The target is histidinol-phosphatase from Bacillota: MKTLSDYHVHTSFSGDSNTSPETMIQQAAARGIRHICLTDHMDYDYTEGDVCFEFDPKEYFHRILPLRERYRDQIDVAIGIELGLQPYLSKKHHNLAFSHSFDFIIGSIHLVHTQDPYFPSYFEGRSEEDAYREYFQCALQNLESYSNFDTFGHLDYVVRYGPAQNRNYSYEKYRDIIDEILRSLIRRDIGLEINTGGYRCGLGTTNPCREIVSRYRELGGKIITLGSDAHSPEYLASQMEQAVRMAKECGFQSHFIFHNRKPEELPL

The starting binder is a nanobody (VHH): EVQLVESGGGLVQPGRSLTLSCAASGFTFSDYLSGWYRQAPGKQRELVAAIYGDIIYYADSVKGRFTISRDNAKNSIYLQMNSLRPEDTALYYCAAHSRLEVARYWGQGTQVTVSS

The two are predicted to dock like this:
Amino acid sequence: MKTLSDYHVHTSFSGDSNTSPETMIQQAAARGIRHICLTDHMDYDYTEGDVCFEFDPKEYFHRILPLRERYRDQIDVAIGIELGLQPYLSKKHHNLAFSHSFDFIIGSIHLVHTQDPYFPSYFEGRSEEDAYREYFQCALQNLESYSNFDTFGHLDYVVRYGPAQNRNYSYEKYRDIIDEILRSLIRRDIGLEINTGGYRCGLGTTNPCREIVSRYRELGGKIITLGSDAHSPEYLASQMEQAVRMAKECGFQSHFIFHNRKPEELPL
Amino acid sequence: EVQLVESGGGLVQPGRSLTLSCAASGFTFSDYLSGWYRQAPGKQRELVAAIYGDIIYYADSVKGRFTISRDNAKNSIYLQMNSLRPEDTALYYCAAHSRLEVARYWGQGTQVTVSS
Repeated sequence: MKTLSDYHVHTSFSGDSNTSPETMIQQAAARGIRHICLTDHMDYDYTEGDVCFEFDPKEYFHRILPLRERYRDQIDVAIGIELGLQPYLSKKHHNLAFSHSFDFIIGSIHLVHTQDPYFPSYFEGRSEEDAYREYFQCALQNLESYSNFDTFGHLDYVVRYGPAQNRNYSYEKYRDIIDEILRSLIRRDIGLEINTGGYRCGLGTTNPCREIVSRYRELGGKIITLGSDAHSPEYLASQMEQAVRMAKECGFQSHFIFHNRKPEELPL
Repeated sequence: EVQLVESGGGLVQPGRSLTLSCAASGFTFSDYLSGWYRQAPGKQRELVAAIYGDIIYYADSVKGRFTISRDNAKNSIYLQMNSLRPEDTALYYCAAHSRLEVARYWGQGTQVTVSS
């Protein structure tokens, strides 16, 4: 990989991360990351557990803009956000994106009918297959409701937390709904995030899995980003070499970074 | 290296009790969402019980019969299984999730068989 990028990183602005933005930037630079995007959680109406996933965007920019300038000769820092999509939140997300100069926006499905698959209750009272299918149906519904974001985050996130994870999971089993999602992304010029968190969750692959990345390419998808989903410094760019190799094997020659919502192509 | 090691499984008669134990090394249970899953032959794996901070979850099929607990000093979780039924027969797994690592860990499993 010629230029190392990490386009999914959390800081202390996320309710599930404790490392300051400056420490994350310093550690990223020390690891040879040339392009980082901070993508802290904005998950409105997230009520599960005891964590708040909302932050003040004015404070976010106030804290990070000086850091971007201070470290500009060492590392390119983009200011981004990860939106927790829900179908009824489209106007709220639009107003957030319109009111602030984000470089990059991830749209992610963390809640399905108010439940996060991270918690066991999401799978109660039904088969794993039905729970996975509902997650993908929710993803498609969200794309029809709101599409003003740059990449779709960890498309098969639910598989991290299923009772059997990917042991009974395949792209082919859900091809009907996954292909609909991928076609929707391509029609709307939304990129596909390749997220290395799948390796750490024991899936032996990225989120989404290889077959979905390959299918995105086959259907004419061109824009991919690479992200570690790091919540602490030791996971910055984690397993990125494996993800790059997989993306090349799927036919991609480039990954993308973003400034002011505009994609820039970089070689893999 | 993270390891989860289950113990306490065995063959028991219906109506009897067992306690499963899961000891962790390489991480601390108190910082994780953790619990017990089971898989019967020919069935998919299912959640039995989970614990996260003060929040405890039980599958409907085991409520009132099973109790999950955590002992931070021993870095262990336990499953007390009372009033066992033949349908509780399964391979029982310990598991843990971490948001900070974006990681999930599994034990190798311990067999529980309930039959006359």

Residues are numbered sequentially along each chain, not by an antibody scheme. The binder's CDR1 and CDR2 meet a ring-rich target patch of Tyr118, Phe119 and Pro120, while its framework rests against target Pro163. CDR3 spans a more polar surface that includes target Asp16, Tyr161, Arg200, Asp229 and Tyr235. All structures and effects here come from computed models and comparisons between them, not from measurement.

## Mutant 1

What does Leu100→Asp in CDR3 do to the starting design?

Prediction: The mutant is predicted to bind worse, so the start remains the working design. Leu100 lightly brushes target residues including Asp16 and His231. Asp100 sits against Asp16, and binder Arg99 loses its salt bridge to that residue. Repulsion between the two carboxylates is a likely cause.

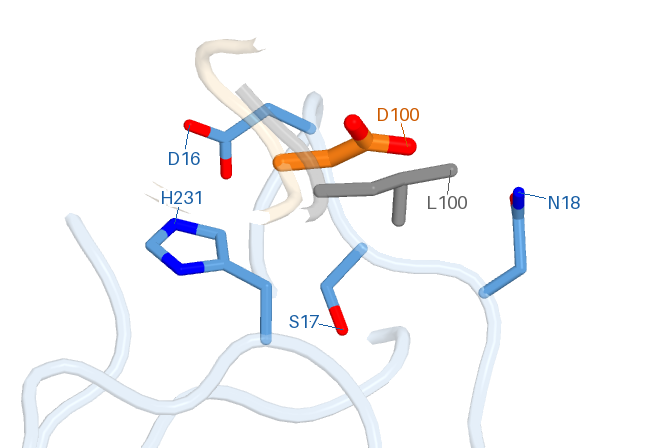
Leu100→Asp, with the old side chain gray, the new one orange, and target Asp16, Ser17, Asn18 and His231 blue. These views use one predicted model apiece and draw its polar contacts as dashes; only those that persist from model to model count as bonds in the text.

## Mutant 2

How does Val102→Lys in CDR3 fare?

Prediction: The modelled interface deteriorates sharply, and valine stays. Val102 nestles against target Gly197, Asp229 and His231. The mutant cannot be placed reliably, so its contacts are unknown, but a long, charged side chain may not fit this spot.

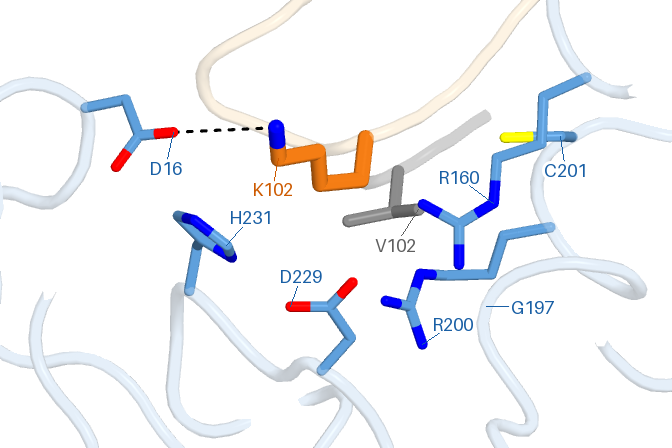
Val102→Lys among target residues including Gly197, Asp229 and His231.

## Mutant 3

What follows from Ile55→Arg in CDR2?

Prediction: The edit is expected to enhance affinity and joins the working design. Both side chains only graze target Gly49, and binder Arg99 loses its salt bridge to target Asp16. These contacts do not explain the gain.

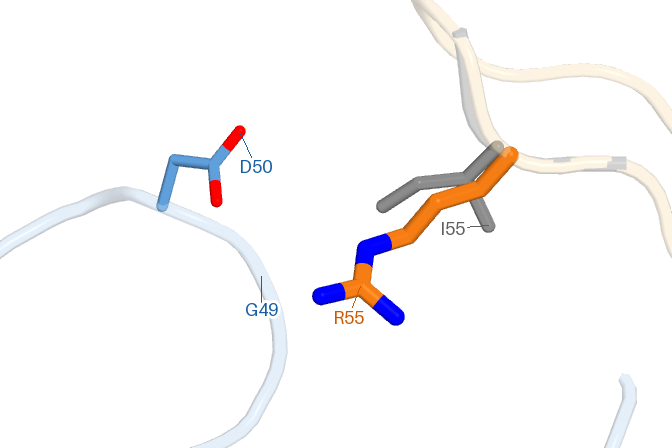
Ile55→Arg beside target Gly49 and Asp50.

## Mutant 4

With Arg55 in place, what is the effect of Leu33→Tyr in CDR1?

Prediction: This mutant scores below the working design and is dropped. Like leucine, tyrosine lies against target Tyr118, Phe119 and Pro120. It adds a backbone hydrogen bond to Tyr118, and binder Ala50 now meets Pro120. The contacts show no obvious penalty, though the larger ring may fit less comfortably.

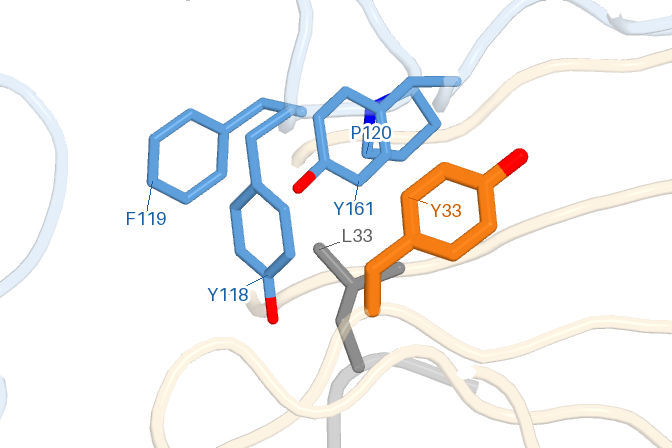
Leu33→Tyr with target Tyr118, Phe119, Pro120 and Tyr161.

## Mutant 5

How does the interface respond to Tyr57→Glu in CDR2?

Prediction: The modelled interface improves greatly, and Glu57 is carried forward. Tyrosine rests on target Pro120 and Ser121, whereas glutamate hydrogen-bonds to the Ser121 backbone. Binder His97 also gains a backbone hydrogen bond to target Tyr118. The benefit could come from these bonds or from removing a bulky ring that hinders seating.

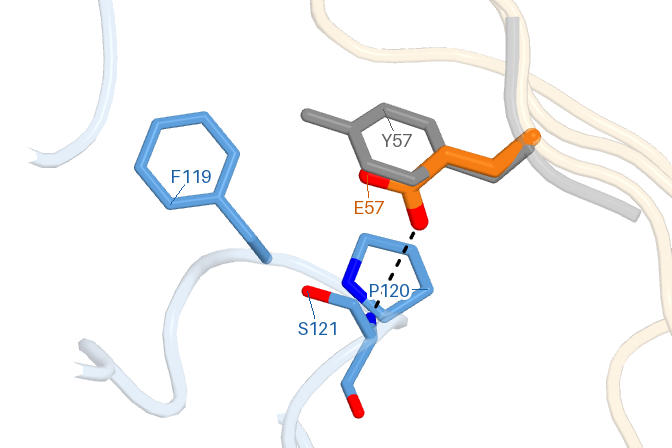
Tyr57→Glu next to target Phe119, Pro120 and Ser121.

## Mutant 6

What happens with Ala103→Glu in CDR3?

Prediction: Binding is predicted to diminish greatly, so alanine stays. Ala103 lies against target Arg200, while glutamate hydrogen-bonds to target Tyr235. Its neighbors gain some contacts, but binder Val102 leaves target Asp229 and His231, and binder Arg104 loses its backbone pairing with Arg200. The added negative charge may pull the loop out of position.

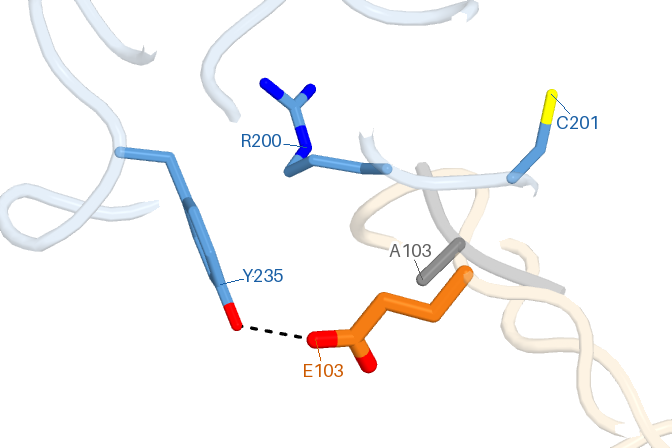
Ala103→Glu with target Arg200, Cys201 and Tyr235.

## Mutant 7

Where does Ser98→Ile in CDR3 rank?

Prediction: It scores far below the working design and is set aside. Serine makes only glancing contact with target Tyr118, and the mutant has no dependable bound arrangement. A branched, nonpolar side chain may crowd the loop or alter its shape.

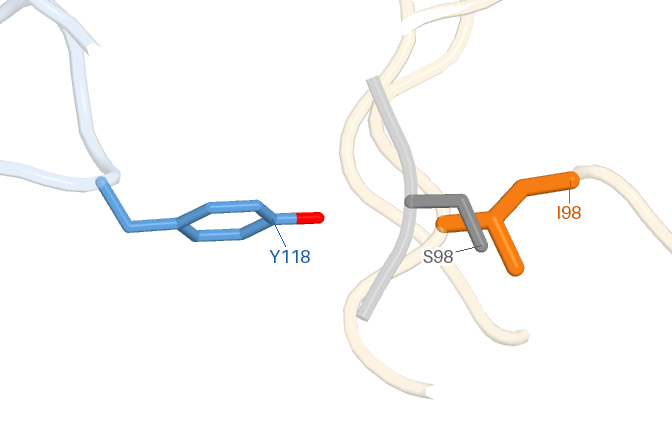
Ser98→Ile near target Tyr118.

## Mutant 8

What do Tyr52→His in CDR2 and Arg99→Lys and Arg104→Gly in CDR3 do together?

Prediction: Expected affinity is about unchanged, and none is kept. His52 loosens the tyrosine's contact with target Phe119. Lys99 retains arginine's salt bridge to target Asp116 and contact with Tyr118, but gives up Asp16, Tyr46 and Phe53. Gly104 loses packing and hydrogen bonds around target Tyr161, yet keeps the backbone pairing with Arg200.

Elsewhere, binder His97 loses contacts with target Tyr118, while framework Gln44 and Trp106 gain contacts with target Glu128 and Gln165, respectively. Gains may offset losses, but the edits cannot be judged separately.

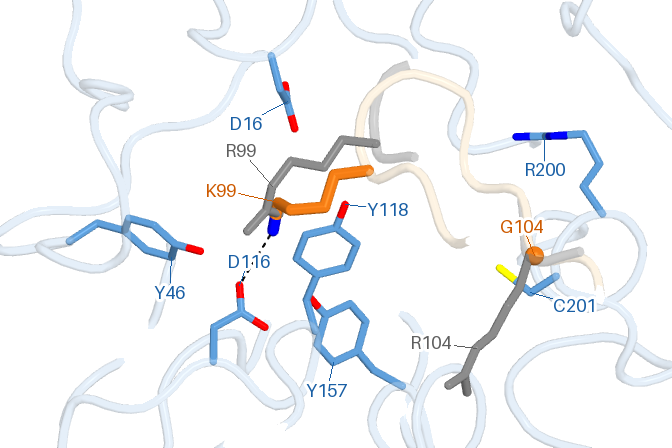
Arg99→Lys and Arg104→Gly with target residues including Asp16, Asp116, Tyr118 and Arg200.

## Mutant 9

What comes of combining Phe29→Leu in CDR1, Tyr52→Glu in CDR2 and Leu100→Ile in CDR3?

Prediction: The combination is predicted to boost binding, and all three edits enter the working design. Position 29 has no consistent target contact before or after. Glu52 trades packing against target Phe119 for packing and a hydrogen bond with Tyr118, and Ile100 meets target Asp16 more firmly than leucine does.

Binder Trp106 gains contact with target Pro163, while binder His97 loses a backbone hydrogen bond to Tyr118 and binder Val102 leaves target His231. Glutamate is a plausible partner for a tyrosine hydroxyl, but no single edit can take the credit.

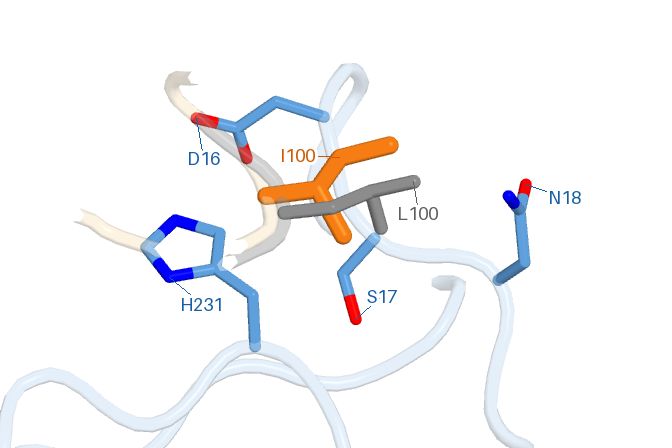
Leu100→Ile with target Asp16, Ser17, Asn18 and His231.

## Mutant 10

How do Arg55→Ser and Glu57→Tyr in CDR2 fare alongside His97→Phe in CDR3?

Prediction: The mutant is predicted to bind far worse and is discarded. In the working design, Arg55 now forms a salt bridge with target Glu48 and leans on Phe119, while binder Glu57 and His97 hydrogen-bond to the backbones of target Ser121 and Tyr118. The mutant's placement is uncertain. Restoring Tyr57 probably contributes, given mutant 5, but is not isolated here.

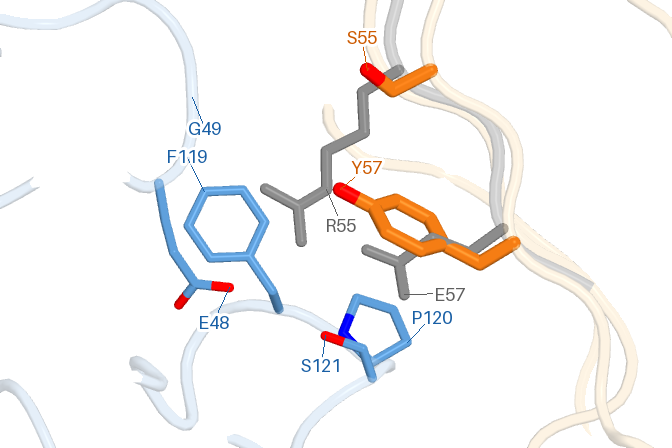
Glu57→Tyr and Arg55→Ser with target residues including Glu48, Phe119 and Ser121.

## Mutant 11

What is the effect of Glu101→Tyr in CDR3?

Prediction: The modelled interface holds about level, and Glu101 stays. Both residues lie against target Tyr235 and make a backbone hydrogen bond to Arg200. Tyrosine removes a like charge near target Glu234 but loses the hydrogen bond to Tyr235, changes that may cancel.

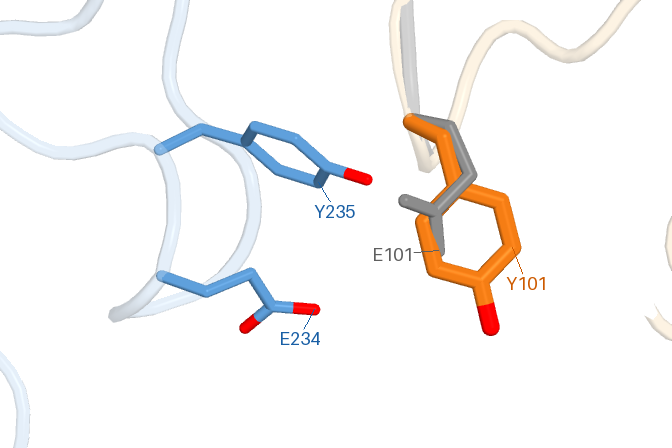
Glu101→Tyr beside target Glu234 and Tyr235.

## Mutant 12

What results from Glu57→Arg in CDR2 with Arg99→Gln and Arg104→Lys in CDR3?

Prediction: These edits are expected to reduce affinity severely, and none is retained. The original residues hold the target's Ser121 backbone, Asp116 side chain and Arg160 to Gly162 backbone, respectively. No trustworthy complex emerges for the mutant. Since mutant 8 tolerates replacing both arginines, the lost charge at 99 or the long, positive residue at 57 may matter, though Lys104 cannot be excluded.

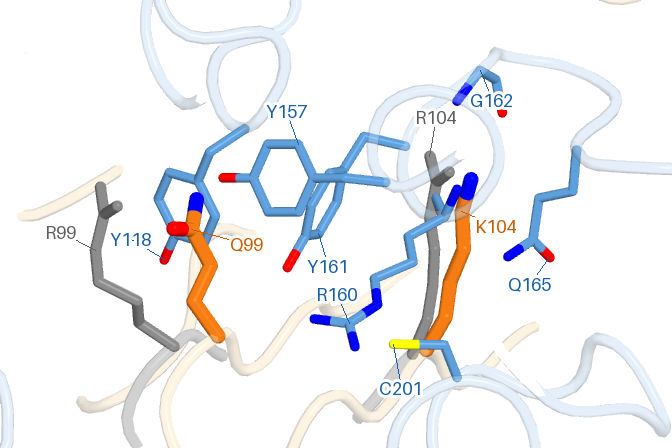
Arg99→Gln and Arg104→Lys, laid onto the working design's pose, with target residues including Tyr118, Arg160, Tyr161 and Gly162.

## Mutant 13

How does Val102→Gly in CDR3 compare?

Prediction: It scores about even with the working design, which keeps valine. Val102 contacts target Gly197 and Asp229 and makes a backbone hydrogen bond to Arg200, whereas glycine only skims Gly197, Arg200 and Cys201. This suggests that mutant 2 suffers from lysine's size or charge more than from losing valine.

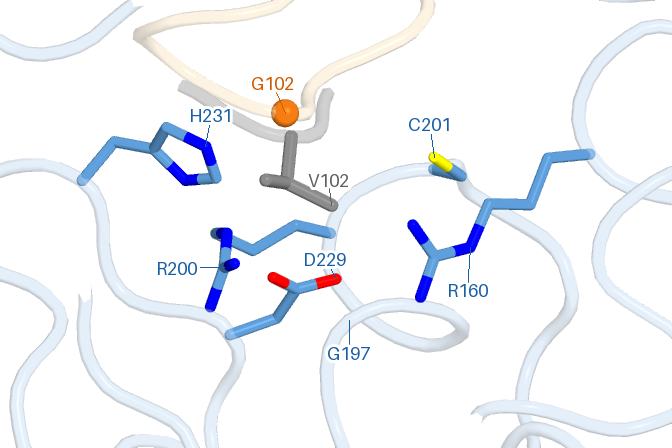
Val102→Gly among target residues including Gly197, Arg200, Cys201 and Asp229.

## Mutant 14

What does Ala50→Ile in CDR2 do?

Prediction: The modelled interface deteriorates markedly, so Ala50 remains. Alanine scarcely reaches target Pro120, while isoleucine presses against it. Binder Glu52 loses its packing with target Tyr118, and binder Arg55 its salt bridge to Glu48. Binder Glu57 loses its bond to Ser121 and approaches the target's like-charged Glu124. The extra bulk appears to displace CDR2.

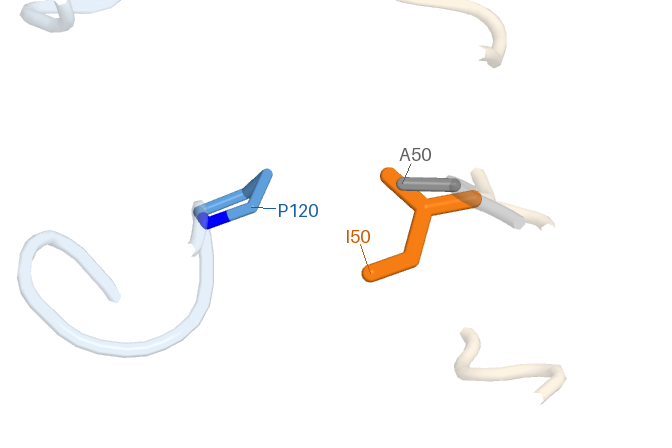
Ala50→Ile at target Pro120.

## Mutant 15

What follows from Glu57→Val in CDR2?

Prediction: The mutant is predicted to bind about as well, and Glu57 is retained. Valine loses the hydrogen bond to target Ser121 but rests against Ser121 and Glu124. Binder Gln44, Arg45 and Ala50 gain contacts as Leu33 and Glu52 lose some. The gain in mutant 5 may therefore owe more to removing tyrosine than to glutamate's hydrogen bond.

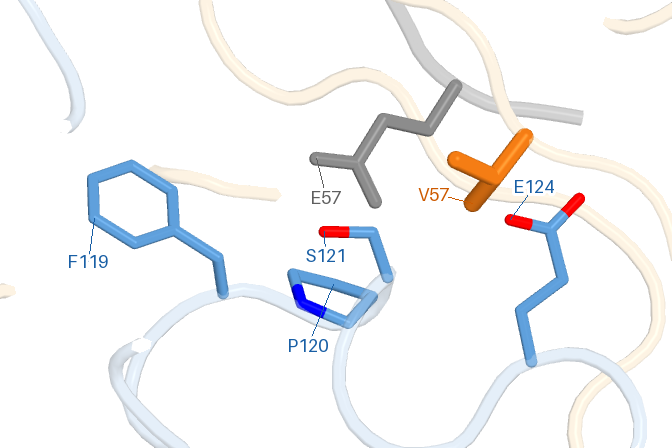
Glu57→Val with target Phe119, Pro120, Ser121 and Glu124.

## Mutant 16

How does Ala103→Arg in CDR3 fare?

Prediction: Expected affinity hardly moves, and the edit is not adopted. Alanine now only brushes target Arg200 and Cys201. Arginine lies along Arg200 and Tyr235 and hydrogen-bonds to the latter. Glutamate's penalty in mutant 6 thus seems to reflect charge more than size, although the working design has changed in between.

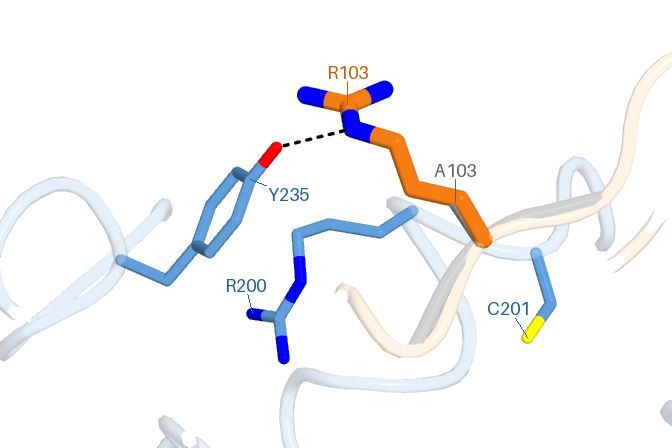
Ala103→Arg with target Arg200, Cys201 and Tyr235.

## What this target wants

The best design is mutant 9, which carries Phe29→Leu, Tyr52→Glu, Ile55→Arg, Tyr57→Glu and Leu100→Ile. Its interface is modelled with confidence, and it is predicted to bind far better than the start.

Its sequence is: EVQLVESGGGLVQPGRSLTLSCAASGFTLSDYLSGWYRQAPGKQRELVAAIEGDRIEYADSVKGRFTISRDNAKNSIYLQMNSLRPEDTALYYCAAHSRIEVARYWGQGTQVTVSS

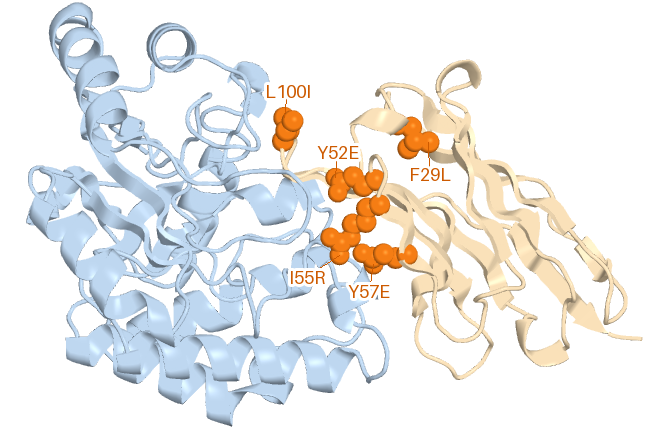
The final complex, with the target pale blue, the binder pale orange, and side chains that differ from the start as orange spheres.

Around target Tyr118 to Ser121, the predictions favor limited bulk: leucine over tyrosine at binder position 33, alanine over isoleucine at 50, and glutamate or valine over tyrosine at 57. They also favor arginine at 55, which ends up paired with target Glu48. Binder Glu52 and His97 supply hydrogen bonds to Tyr118, though neither is tested alone.

In CDR3, Arg99 and Arg104 make broad modelled contacts, supported by framework residues around target Pro163. Yet one combination with Lys99 and Gly104, which preserves the salt bridge to target Asp116 and the backbone pairing with Arg200, is tolerated. The predictions favor a small residue at 98, a nonpolar one at 100 and a compact, uncharged one at 102, while 101 accepts glutamate or tyrosine and 103 alanine or arginine. They argue against acids at 100 and 103, lysine at 102, and isoleucine at 50 and 98, where light contact with the target need not mean spare room.